# Mutations in an antibody Fv against a DUF2442 domain-containing protein

The target is a DUF2442 domain-containing protein from Gammaproteobacteria: MKLKCFEHLEGYRFMLTFENGEIKQADLQELIGAYVAPDALSTARINPEWECLEFNDGMVDIEPKTLYRYATAAESRQAA

The starting Fv, numbered sequentially along each chain, is: VH: EVQLVESGGGLVQPGGSLRLSCAASGFTFEDYPMVWVRQAPGKGLEWVAFIFPSGRLIYYADTMKGRFTISRDNSKNTLYLQMNSLRAEDTAVYYCTRHLVFTRHFSVWGQGTLVTVSS VL: DIQMTQSPSSLSASVGDRVTITCSASSSVSYIYWYQQKPGKSPKPWIYRGSNLASGVPSRFSGSGSGTDFTLTISSLQPEDFATYYCQHSDFDSVTFGQGTKVEIK

This is the structural model for those sequences.
């Protein structure tokens, strides 16, 4: 599952649009909070070669399938 | 300097329980995911469980589910592993380590604590 | 979950030899990590994200590969390199190690 685009919301929250048309909001603090300071969140981009969400010029990155599975699991916890 | 120190290992009978501790220092413990890894004598590394910074996201290796409980106390900079219904195959050195995911940061490992399950 | 298979399980080599260790993933992964472990010691980070050497790792070590197939290479084996090497992959919900490759003195 590839990440098509994203929007940085507030704090560590992101709106993520995947290639299958699904749109998921996820808080990434657990995944990246130790490695990406709040003022570095603006470095977010999609790496065109590896198709991952990355920060700090690629020092931190998340595989698209991992991001999708994490965001999906977050939705299930909230629905429960 | 970043340090992880495991404790609580020892000799225990089959069916018994042990609680392992890992004391962390030299970094902001509450920000990091933490992992337990074990190694049976003469064998390879085997993941046991890991726990995210909040303590609410927890994942176990399939072979550990139901018997082991990972937890953390961020106010004490301490990681725990509660092991119940122990078996001979649980005999191993247990290491704690900082989770190395999505980053170029280096993992930090403790020295390990030996758990021996024997009659 | 991703399975990681190392090859060979062990090897014997002489000082000065070129050594290659492989790690195969059951499905494509972006990165793997390598650890060195000596008897009685904790594993040490060795190569991260496929090809980047950890601090203090000699330049005779290199990592390469992509997709499912990754290698660790020692260009000229030294006495301090006799150890067991592990590859590893992590996802947000799992950690998987290869079974290890023991490098022994011939």
């Amino acid at each position: 599952m590839k990440l098509k685009c994203f929007e940085h919301l507030e704090g560590y929250r992101f709106m993520l649009t995947f290639e299958n048309g699904e749109i998921k909001q996820a808080d990434l603090q657990e995944l990246i909070g130790a490695y990406v300071a709040p003022d570095a969140l603006s470095t977010a981009r999609i790496n065109p070669e590896w198709e991952c969400l990355e920060f700090n010029d690629g020092m931190v990155d998340i595989e698209p399938k991992t991001l999708y599975r994490y965001a999906t699991a977050a939705e299930s916890r909230q629905a429960a | 300097e970043v340090q992880l120190v495991e404790s609580g290992g020892g000799l225990v009978q089959p069916g018994g329980s042990l609680r392992l501790s890992c004391a962390a220092s030299g970094f902001t413990f509450e920000d990091y995911p933490m992992v337990w890894v074990r190694q049976a004598p003469g064998k390879g590394l085997e993941w046991v469980a890991f726990i995210f910074p909040s303590g609410r996201l927890i994942y176990y290796a399939d072979t550990m589910k139901g018997r082991f409980t990972i937890s953390r106390d961020n106010s004490k900079n301490t990681l725990y592993l509660q092991m119940n219904s122990l078996r001979a195959e649980d005999t191993a050195v247990y290491y704690c380590t900082r989770h190395l995911v999505f980053t170029r940061h280096f993992s930090v490992w403790g020295q390990g604590t030996l758990v021996t399950v024997s009659s | 979950d991703i399975q990681m298979t190392q090859s060979p399980s062990s090897l014997s080599a002489s000082v000065g030899d070129r050594v290659t260790i492989t790690c195969s993933a059951s499905s494509s992964v972006s990165y793997i990590y390598w650890y060195q472990q000596k008897p009685g010691k904790s594993p040490k980070p060795w190569i991260y994200r496929g090809s980047n050497l950890a601090s203090g790792v000699p330049s005779r070590f290199s990592g390469s590969g992509s997709g499912t197939d990754f290698t660790l290479t020692i260009s000229s084996l030294q006495p301090e390199d006799f150890a067991t090497y592990y590859c590893q992959h992590s996802d947000f919900d799992s950690v998987t190690f290869g079974q290890g490759t023991k490098v022994e003195i011939k």

All structures and effects on binding described here are computed, and none has been tested by experiment.

## Heavy F102P

Heavy F102P brings a large predicted loss relative to the starting design. In CDR-H3, the phenylalanine lies against target L31, I62 and T66 and forms a main-chain hydrogen bond with target D61. With proline, the complex cannot be modeled reliably. Proline lacks both the aromatic ring and an amide hydrogen, and it restricts the loop, any of which could matter.

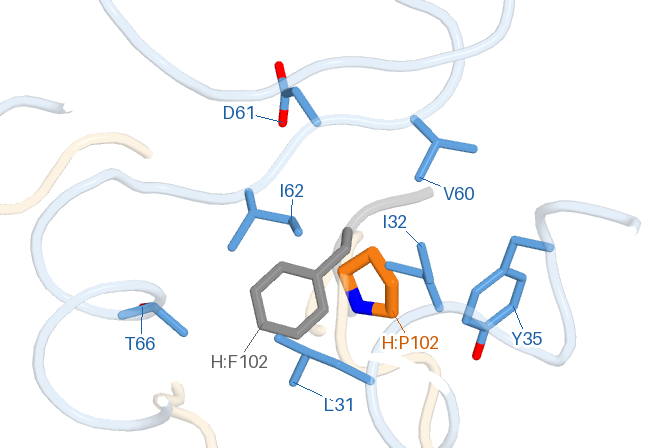
Heavy F102P is shown with the old side chain in gray, the new one in orange, and target residues including L31, D61, I62 and T66 in blue. Only one of the repeated predictions is pictured each time, with dashes for its possible hydrogen bonds; some don't hold up in repeat predictions, and the text doesn't count them.

## Heavy P53Q and light F92L

With heavy P53Q and light F92L together, computed binding goes down sharply. Heavy P53 in CDR-H2 only grazes target E30, whereas light F92 in CDR-L3 rests on the helical target residues T66, R69 and Y70. No dependable binding mode emerges, so the loss cannot be traced to either mutation.

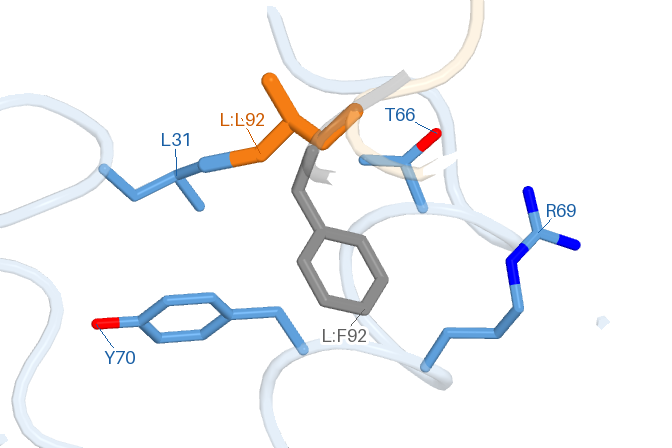
Light F92L is shown with target L31, T66, R69 and Y70.

## Heavy V101L

Heavy V101L is expected to give a much weaker binder. The CDR-H3 valine makes only marginal contact with target Y35, and the leucine variant's placement on the target is uncertain. The contacts do not explain so large an effect. The starting sequence remains the working design.

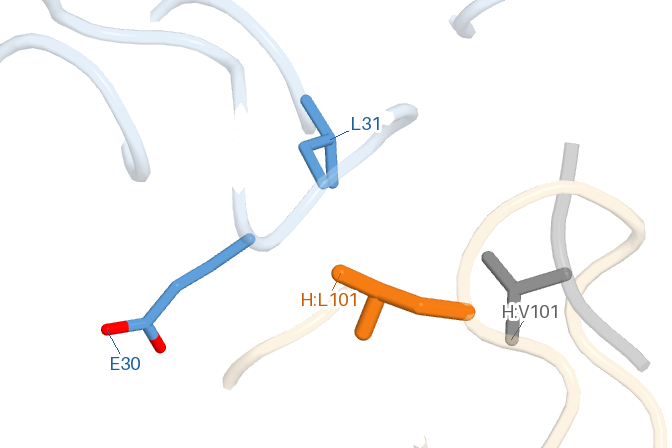
Heavy V101L is shown with target E30 and L31.

## Heavy F52L/R56W and light S30R/D91Y

The combination of heavy F52L/R56W and light S30R/D91Y is predicted to strengthen binding, and it becomes the working design. In CDR-H2, heavy R56 had no persistent contact, but tryptophan hydrogen-bonds to target E30 and covers target Y70, A73, A74 and R77, a helical surface suited to a broad ring. In CDR-L1, light S30 had hydrogen-bonded to target E63. Arginine instead lies against target W50 and forms salt bridges with E54 and D61, acidic residues on the target's strands.

Other contacts are given up. Heavy L52 loses the phenylalanine's packing on target E30 and L31, and heavy F102 loses its main-chain bond. Light Y91 trades the aspartate's bonds to target T66 and R69 for packing on E63 and K65. The tryptophan and arginine are plausible sources of the gain, though this design isolates neither.

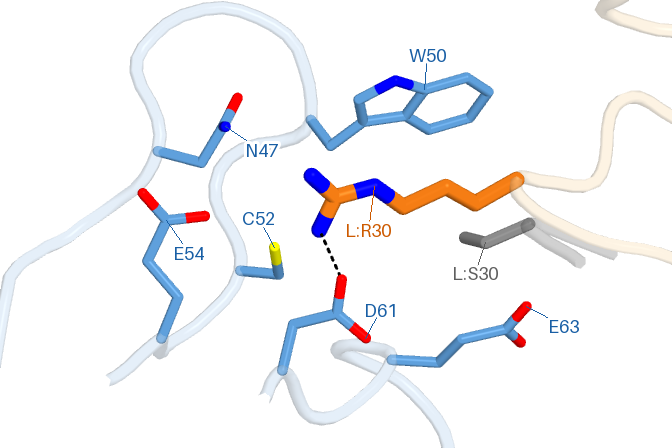
Light S30R is shown with target residues including W50, E54, D61 and E63.

## Heavy Y32K/S54A and light F92D/D93E

Heavy Y32K/S54A with light F92D/D93E is computed to be unfavorable and is not kept. Lysine in CDR-H1 loses the tyrosine's packing on target A34 and Y35, and alanine loses the serine's hydrogen bonds to target E30. Light D92 leaves the surface around target Y70 and hydrogen-bonds to E63 and K65, while light E93 preserves the salt bridge to target R69. The new polar contacts apparently do not repay these losses.

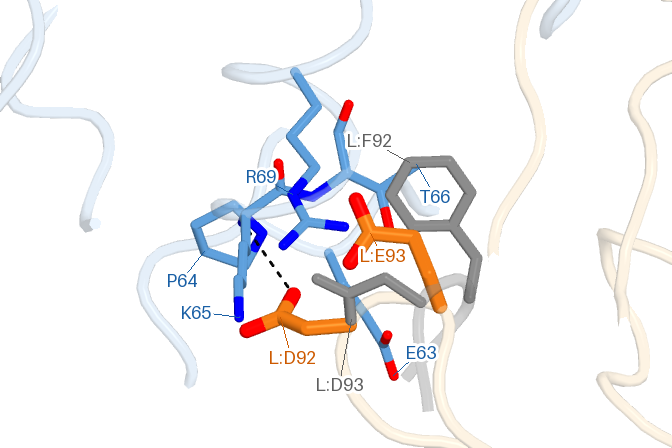
Light F92D/D93E is shown near target E63, K65, T66 and R69, with the old binder laid onto the new pose.

## Heavy P53Q/H105F and light Y31H/F92L

Heavy P53Q/H105F with light Y31H/F92L leaves computed binding about the same, and the working design stands. Heavy Q53 adds a hydrogen bond to the backbone of target E30. Light L92 retains packing on target T66 and Y70 but not R69. Heavy position 105 and light position 31 make little or no contact with either side chain. Opposing effects could be hidden in this result.

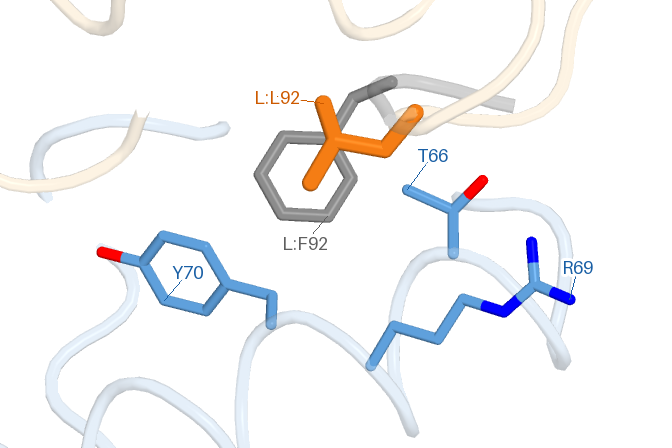
Light F92L is shown with target T66, R69 and Y70.

## Heavy L52I

Heavy L52I is predicted to be neutral and is not adopted. Leucine brushes target E30 and Y70, while isoleucine sits more closely against E30. This edge of the interface seems to accept either of these equally sized hydrophobic side chains.

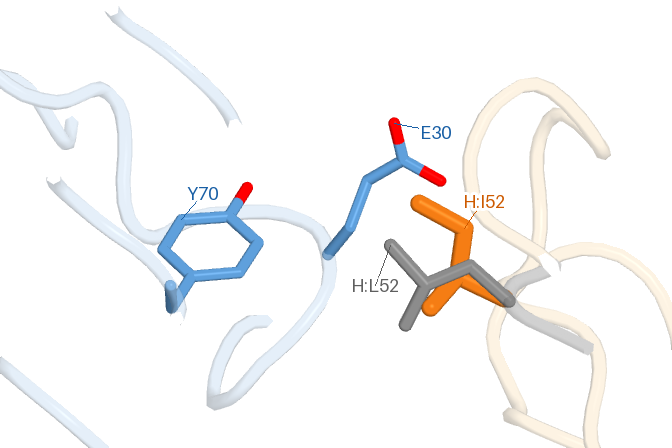
Heavy L52I is shown with target E30 and Y70.

## Heavy S54Y

Heavy S54Y produces a predicted loss and is discarded. Serine bonds to target E30 through both its backbone and its hydroxyl, whereas tyrosine keeps the backbone bond and packs against the glutamate. Nearby, heavy W56 loses contact with target A73 and A74. A small hydrogen-bond donor probably suits this site because it can engage the carboxylate without disturbing the tryptophan.

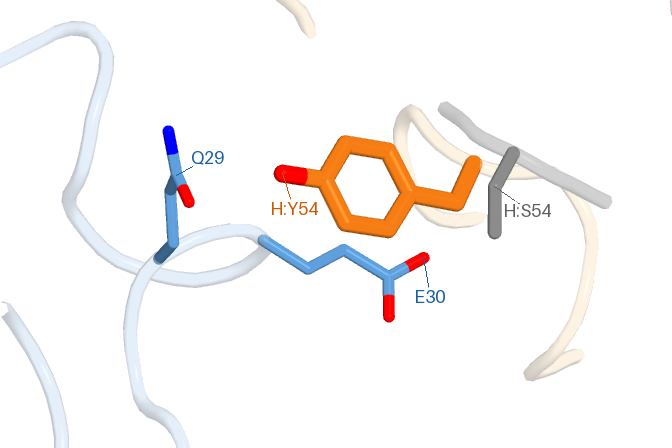
Heavy S54Y is shown with target Q29 and E30.

## Heavy L52T

Heavy L52T is expected to make a weaker binder, so leucine stays. Threonine still grazes target E30 but no longer Y70, and the hydrogen bond between light H89 and target E63 disappears, although some packing is gained elsewhere. Since isoleucine is tolerated, the likely problem is threonine's smaller size or polarity rather than its branching.

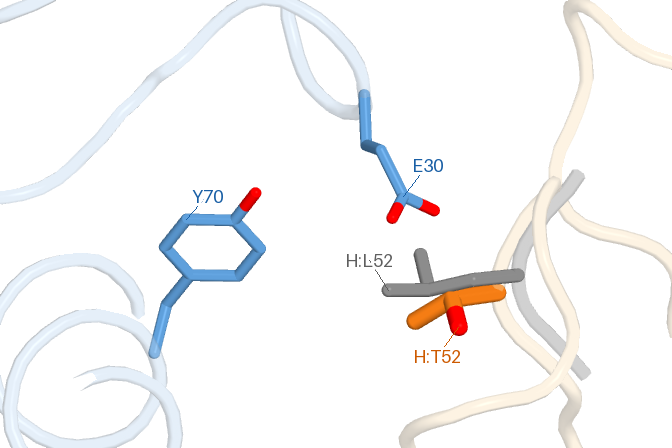
Heavy L52T is shown with target E30 and Y70.

## Heavy F102Y/H105I

Heavy F102Y/H105I makes no appreciable difference to computed binding and is not carried forward. The ring at heavy position 102 shifts from target L31 and T66 to Y35, M59 and V60, while heavy Y32 loses its packing. Heavy position 105 again has no stable contact. One set of nonpolar contacts appears to replace another of similar value.

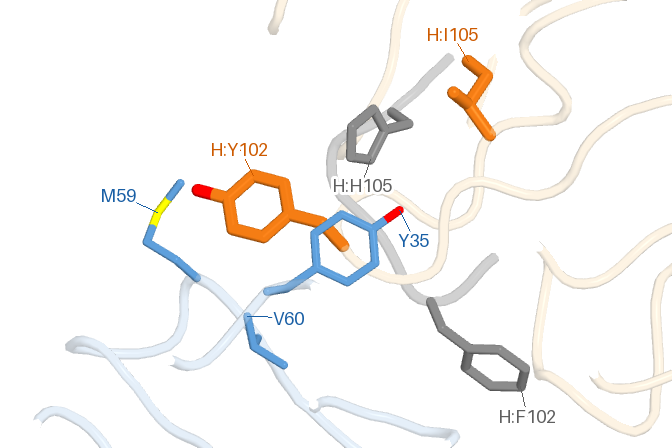
Heavy F102Y/H105I is shown with target Y35, M59 and V60, with the old binder laid onto the new pose.

## Light S28R/D93Q

After light S28R/D93Q, predicted binding is essentially unchanged, and neither mutation is kept. Serine in CDR-L1 only skims target W50, whereas arginine lies against it and forms a salt bridge with target E49. Glutamine in CDR-L3 gives up the aspartate's salt bridge to target R69 but hydrogen-bonds to T66. The ion pair gained may offset the one lost.

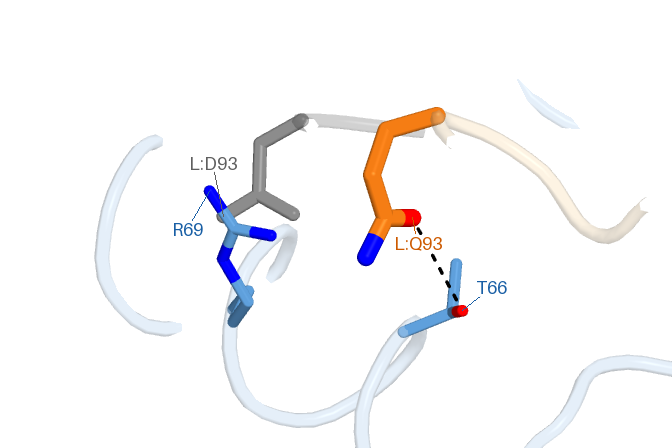
Light D93Q is shown with target T66 and R69.

## Heavy V101L and light S90G

Heavy V101L with light S90G yields a predicted gain, and both enter the working design. Where valine had no lasting contact, heavy L101 reaches target L31 and Y35, nonpolar partners suited to its longer side chain. Neighboring heavy F102 adds packing on target I32 and V60, while heavy Y32 leaves the interface. Light G90 drops the serine's faint contact with target E63.

V101L alone was strongly unfavorable in the starting design. Its effect therefore seems to depend on context, supplied by the earlier mutations, the glycine, or both.

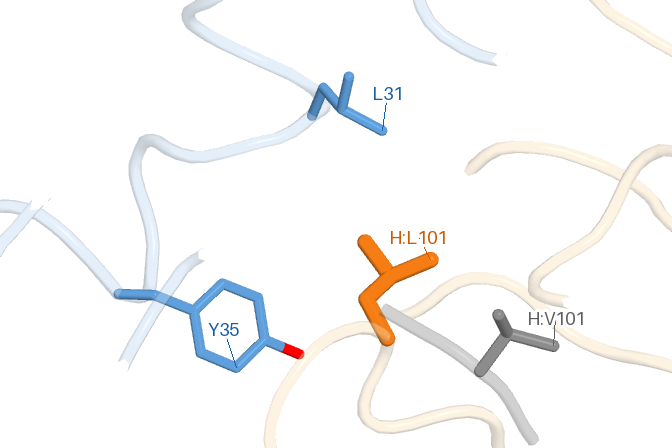
Heavy V101L is shown with target L31 and Y35, with the old binder laid onto the new pose.

## Heavy Y32I/L101M and light S28T/R49F

Heavy Y32I/L101M with light S28T/R49F is predicted to weaken binding and is set aside. Heavy M101 preserves the packing on target L31 and Y35, light T28 stays against target W50, and heavy position 32 remains out of contact. The clearest change is in CDR-L2, where light F49 loses the arginine's salt bridge to target D61 and hydrogen bond to the G58 backbone. Heavy F102 also loses target L31, I32 and D61. Removing a positive charge beside D61 is a plausible cause, but it is not tested alone.

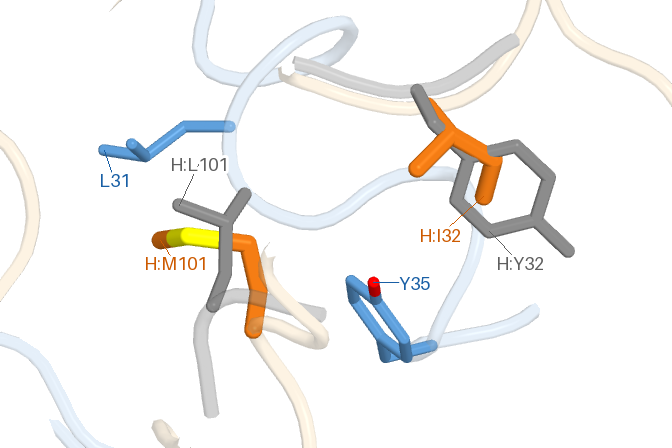
Heavy Y32I/L101M is shown with target L31 and Y35.

## Light R30I

With light R30I, computed binding goes down, so arginine is retained. Isoleucine still lies against target W50 but cannot form the salt bridges to target E54 and D61, and heavy F102 also loses contact with D61. This single mutation suggests that the site needs a long, positively charged side chain, and that hydrophobic packing is no substitute.

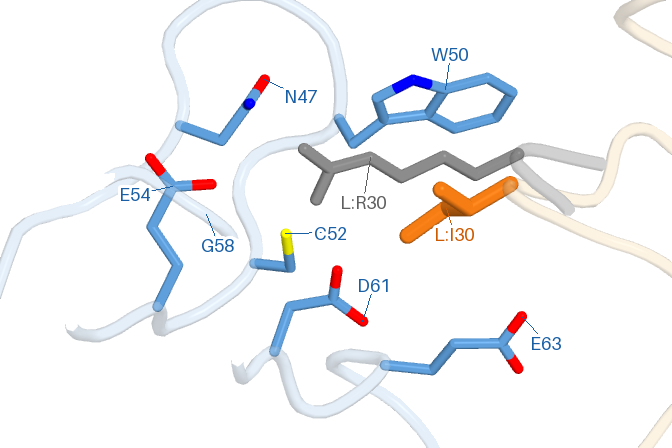
Light R30I is shown with target residues including W50, E54 and D61.

## Heavy P53Q

Heavy P53Q on its own is computed to be favorable and joins the working design. Proline makes only glancing contact with target E30. Glutamine packs against it and forms hydrogen bonds through both side chain and backbone, which proline cannot donate. Heavy T103 also gains contact with target Y35. These bonds may explain the gain, but the earlier combinations containing Q53 showed none, so the benefit appears to depend on the surrounding sequence.

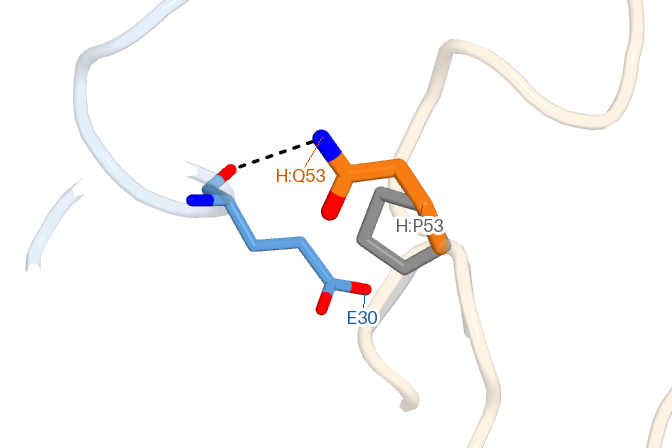
Heavy P53Q is shown with target E30.

## Heavy L101A

Heavy L101A results in a predicted loss, and leucine is kept. Alanine no longer reaches target L31 and scarcely meets Y35. Its neighbors also lose contacts: heavy L100 its backbone bond to target Y35, heavy T103 its packing there, and heavy F102 its packing on target L31. In this background, leucine probably helps seat the surrounding loop.

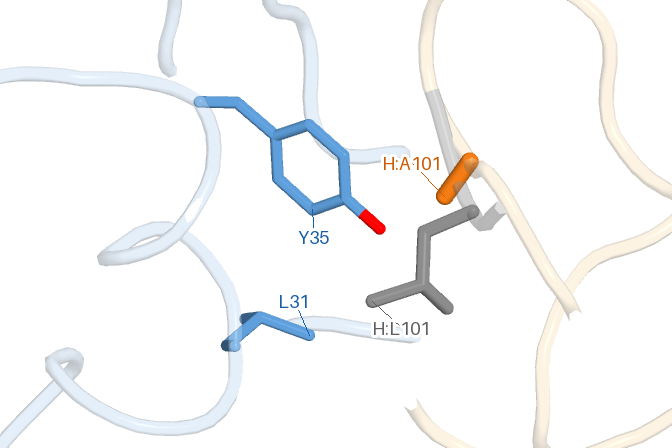
Heavy L101A is shown with target L31 and Y35.

## Light F92L

Light F92L alone is predicted to leave binding much as it is and is not adopted. Both side chains rest on target L31 and T66, suggesting that hydrophobic bulk suffices here without an aromatic ring.

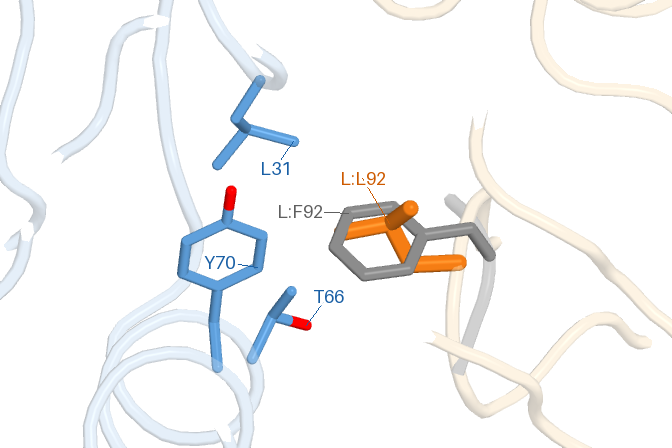
Light F92L is shown with target L31, T66 and Y70.

## Light S28V

Light S28V has no clear effect on computed binding, so serine remains. Valine lies against target W50 just as serine does, and the added hydrophobicity appears to offer little.

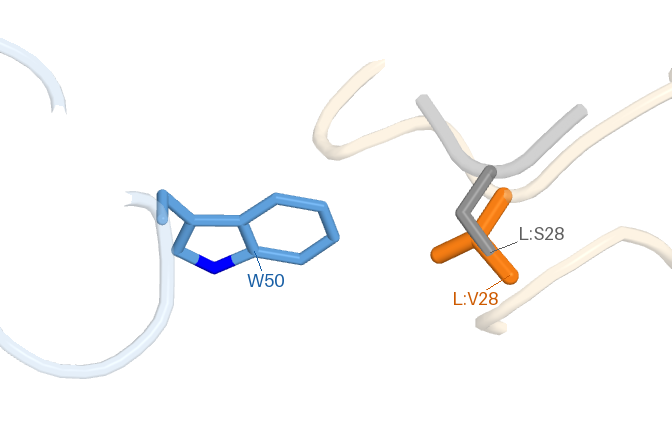
Light S28V is shown with target W50.

## What the predictions favor

The best design carries heavy F52L/P53Q/R56W/V101L and light S30R/S90G/D91Y. It is expected to be a much stronger binder than the starting Fv, and its interface is modeled with confidence.

Its sequence is: VH: EVQLVESGGGLVQPGGSLRLSCAASGFTFEDYPMVWVRQAPGKGLEWVAFILQSGWLIYYADTMKGRFTISRDNSKNTLYLQMNSLRAEDTAVYYCTRHLLFTRHFSVWGQGTLVTVSS VL: DIQMTQSPSSLSASVGDRVTITCSASSSVRYIYWYQQKPGKSPKPWIYRGSNLASGVPSRFSGSGSGTDFTLTISSLQPEDFATYYCQHGYFDSVTFGQGTKVEIK

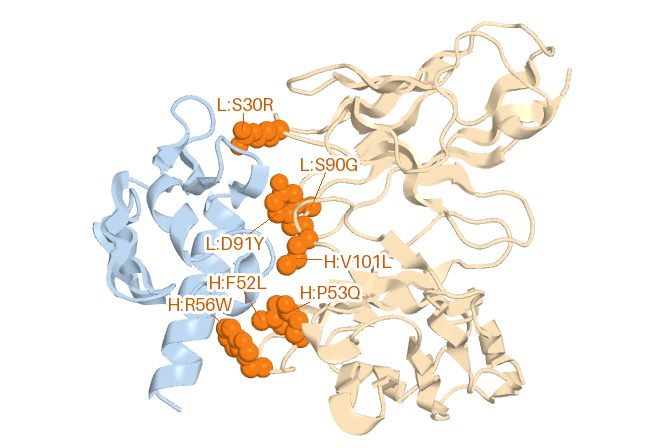
The final complex is shown with the target in pale blue, the binder in pale orange, and side chains that differ from the start as orange spheres.

The predictions favor nonpolar CDR-H3 side chains against the target surface formed by L31, I32, Y35 and V60: an aromatic ring at heavy 102 and, in the later background, leucine at heavy 101. The acidic patch at target E54 and D61 favors arginine at light 30 and probably light 49. Target E30 favors hydrogen-bond donors, namely glutamine at heavy 53 and serine at heavy 54, with leucine or isoleucine beside them at heavy 52.

Along the target helix from T66 to R77, the best design places tryptophan at heavy 56, a hydrophobic residue at light 92, and aspartate at light 93 opposite target R69, although the contributions of the tryptophan and aspartate are not isolated. Light 28 appears permissive.

The predictions disfavor proline at heavy 102, alanine at heavy 101, threonine at heavy 52, a bulky ring at heavy 54, and hydrophobic replacements for the arginines facing target D61. They also caution against judging heavy V101L or P53Q apart from the rest of the sequence.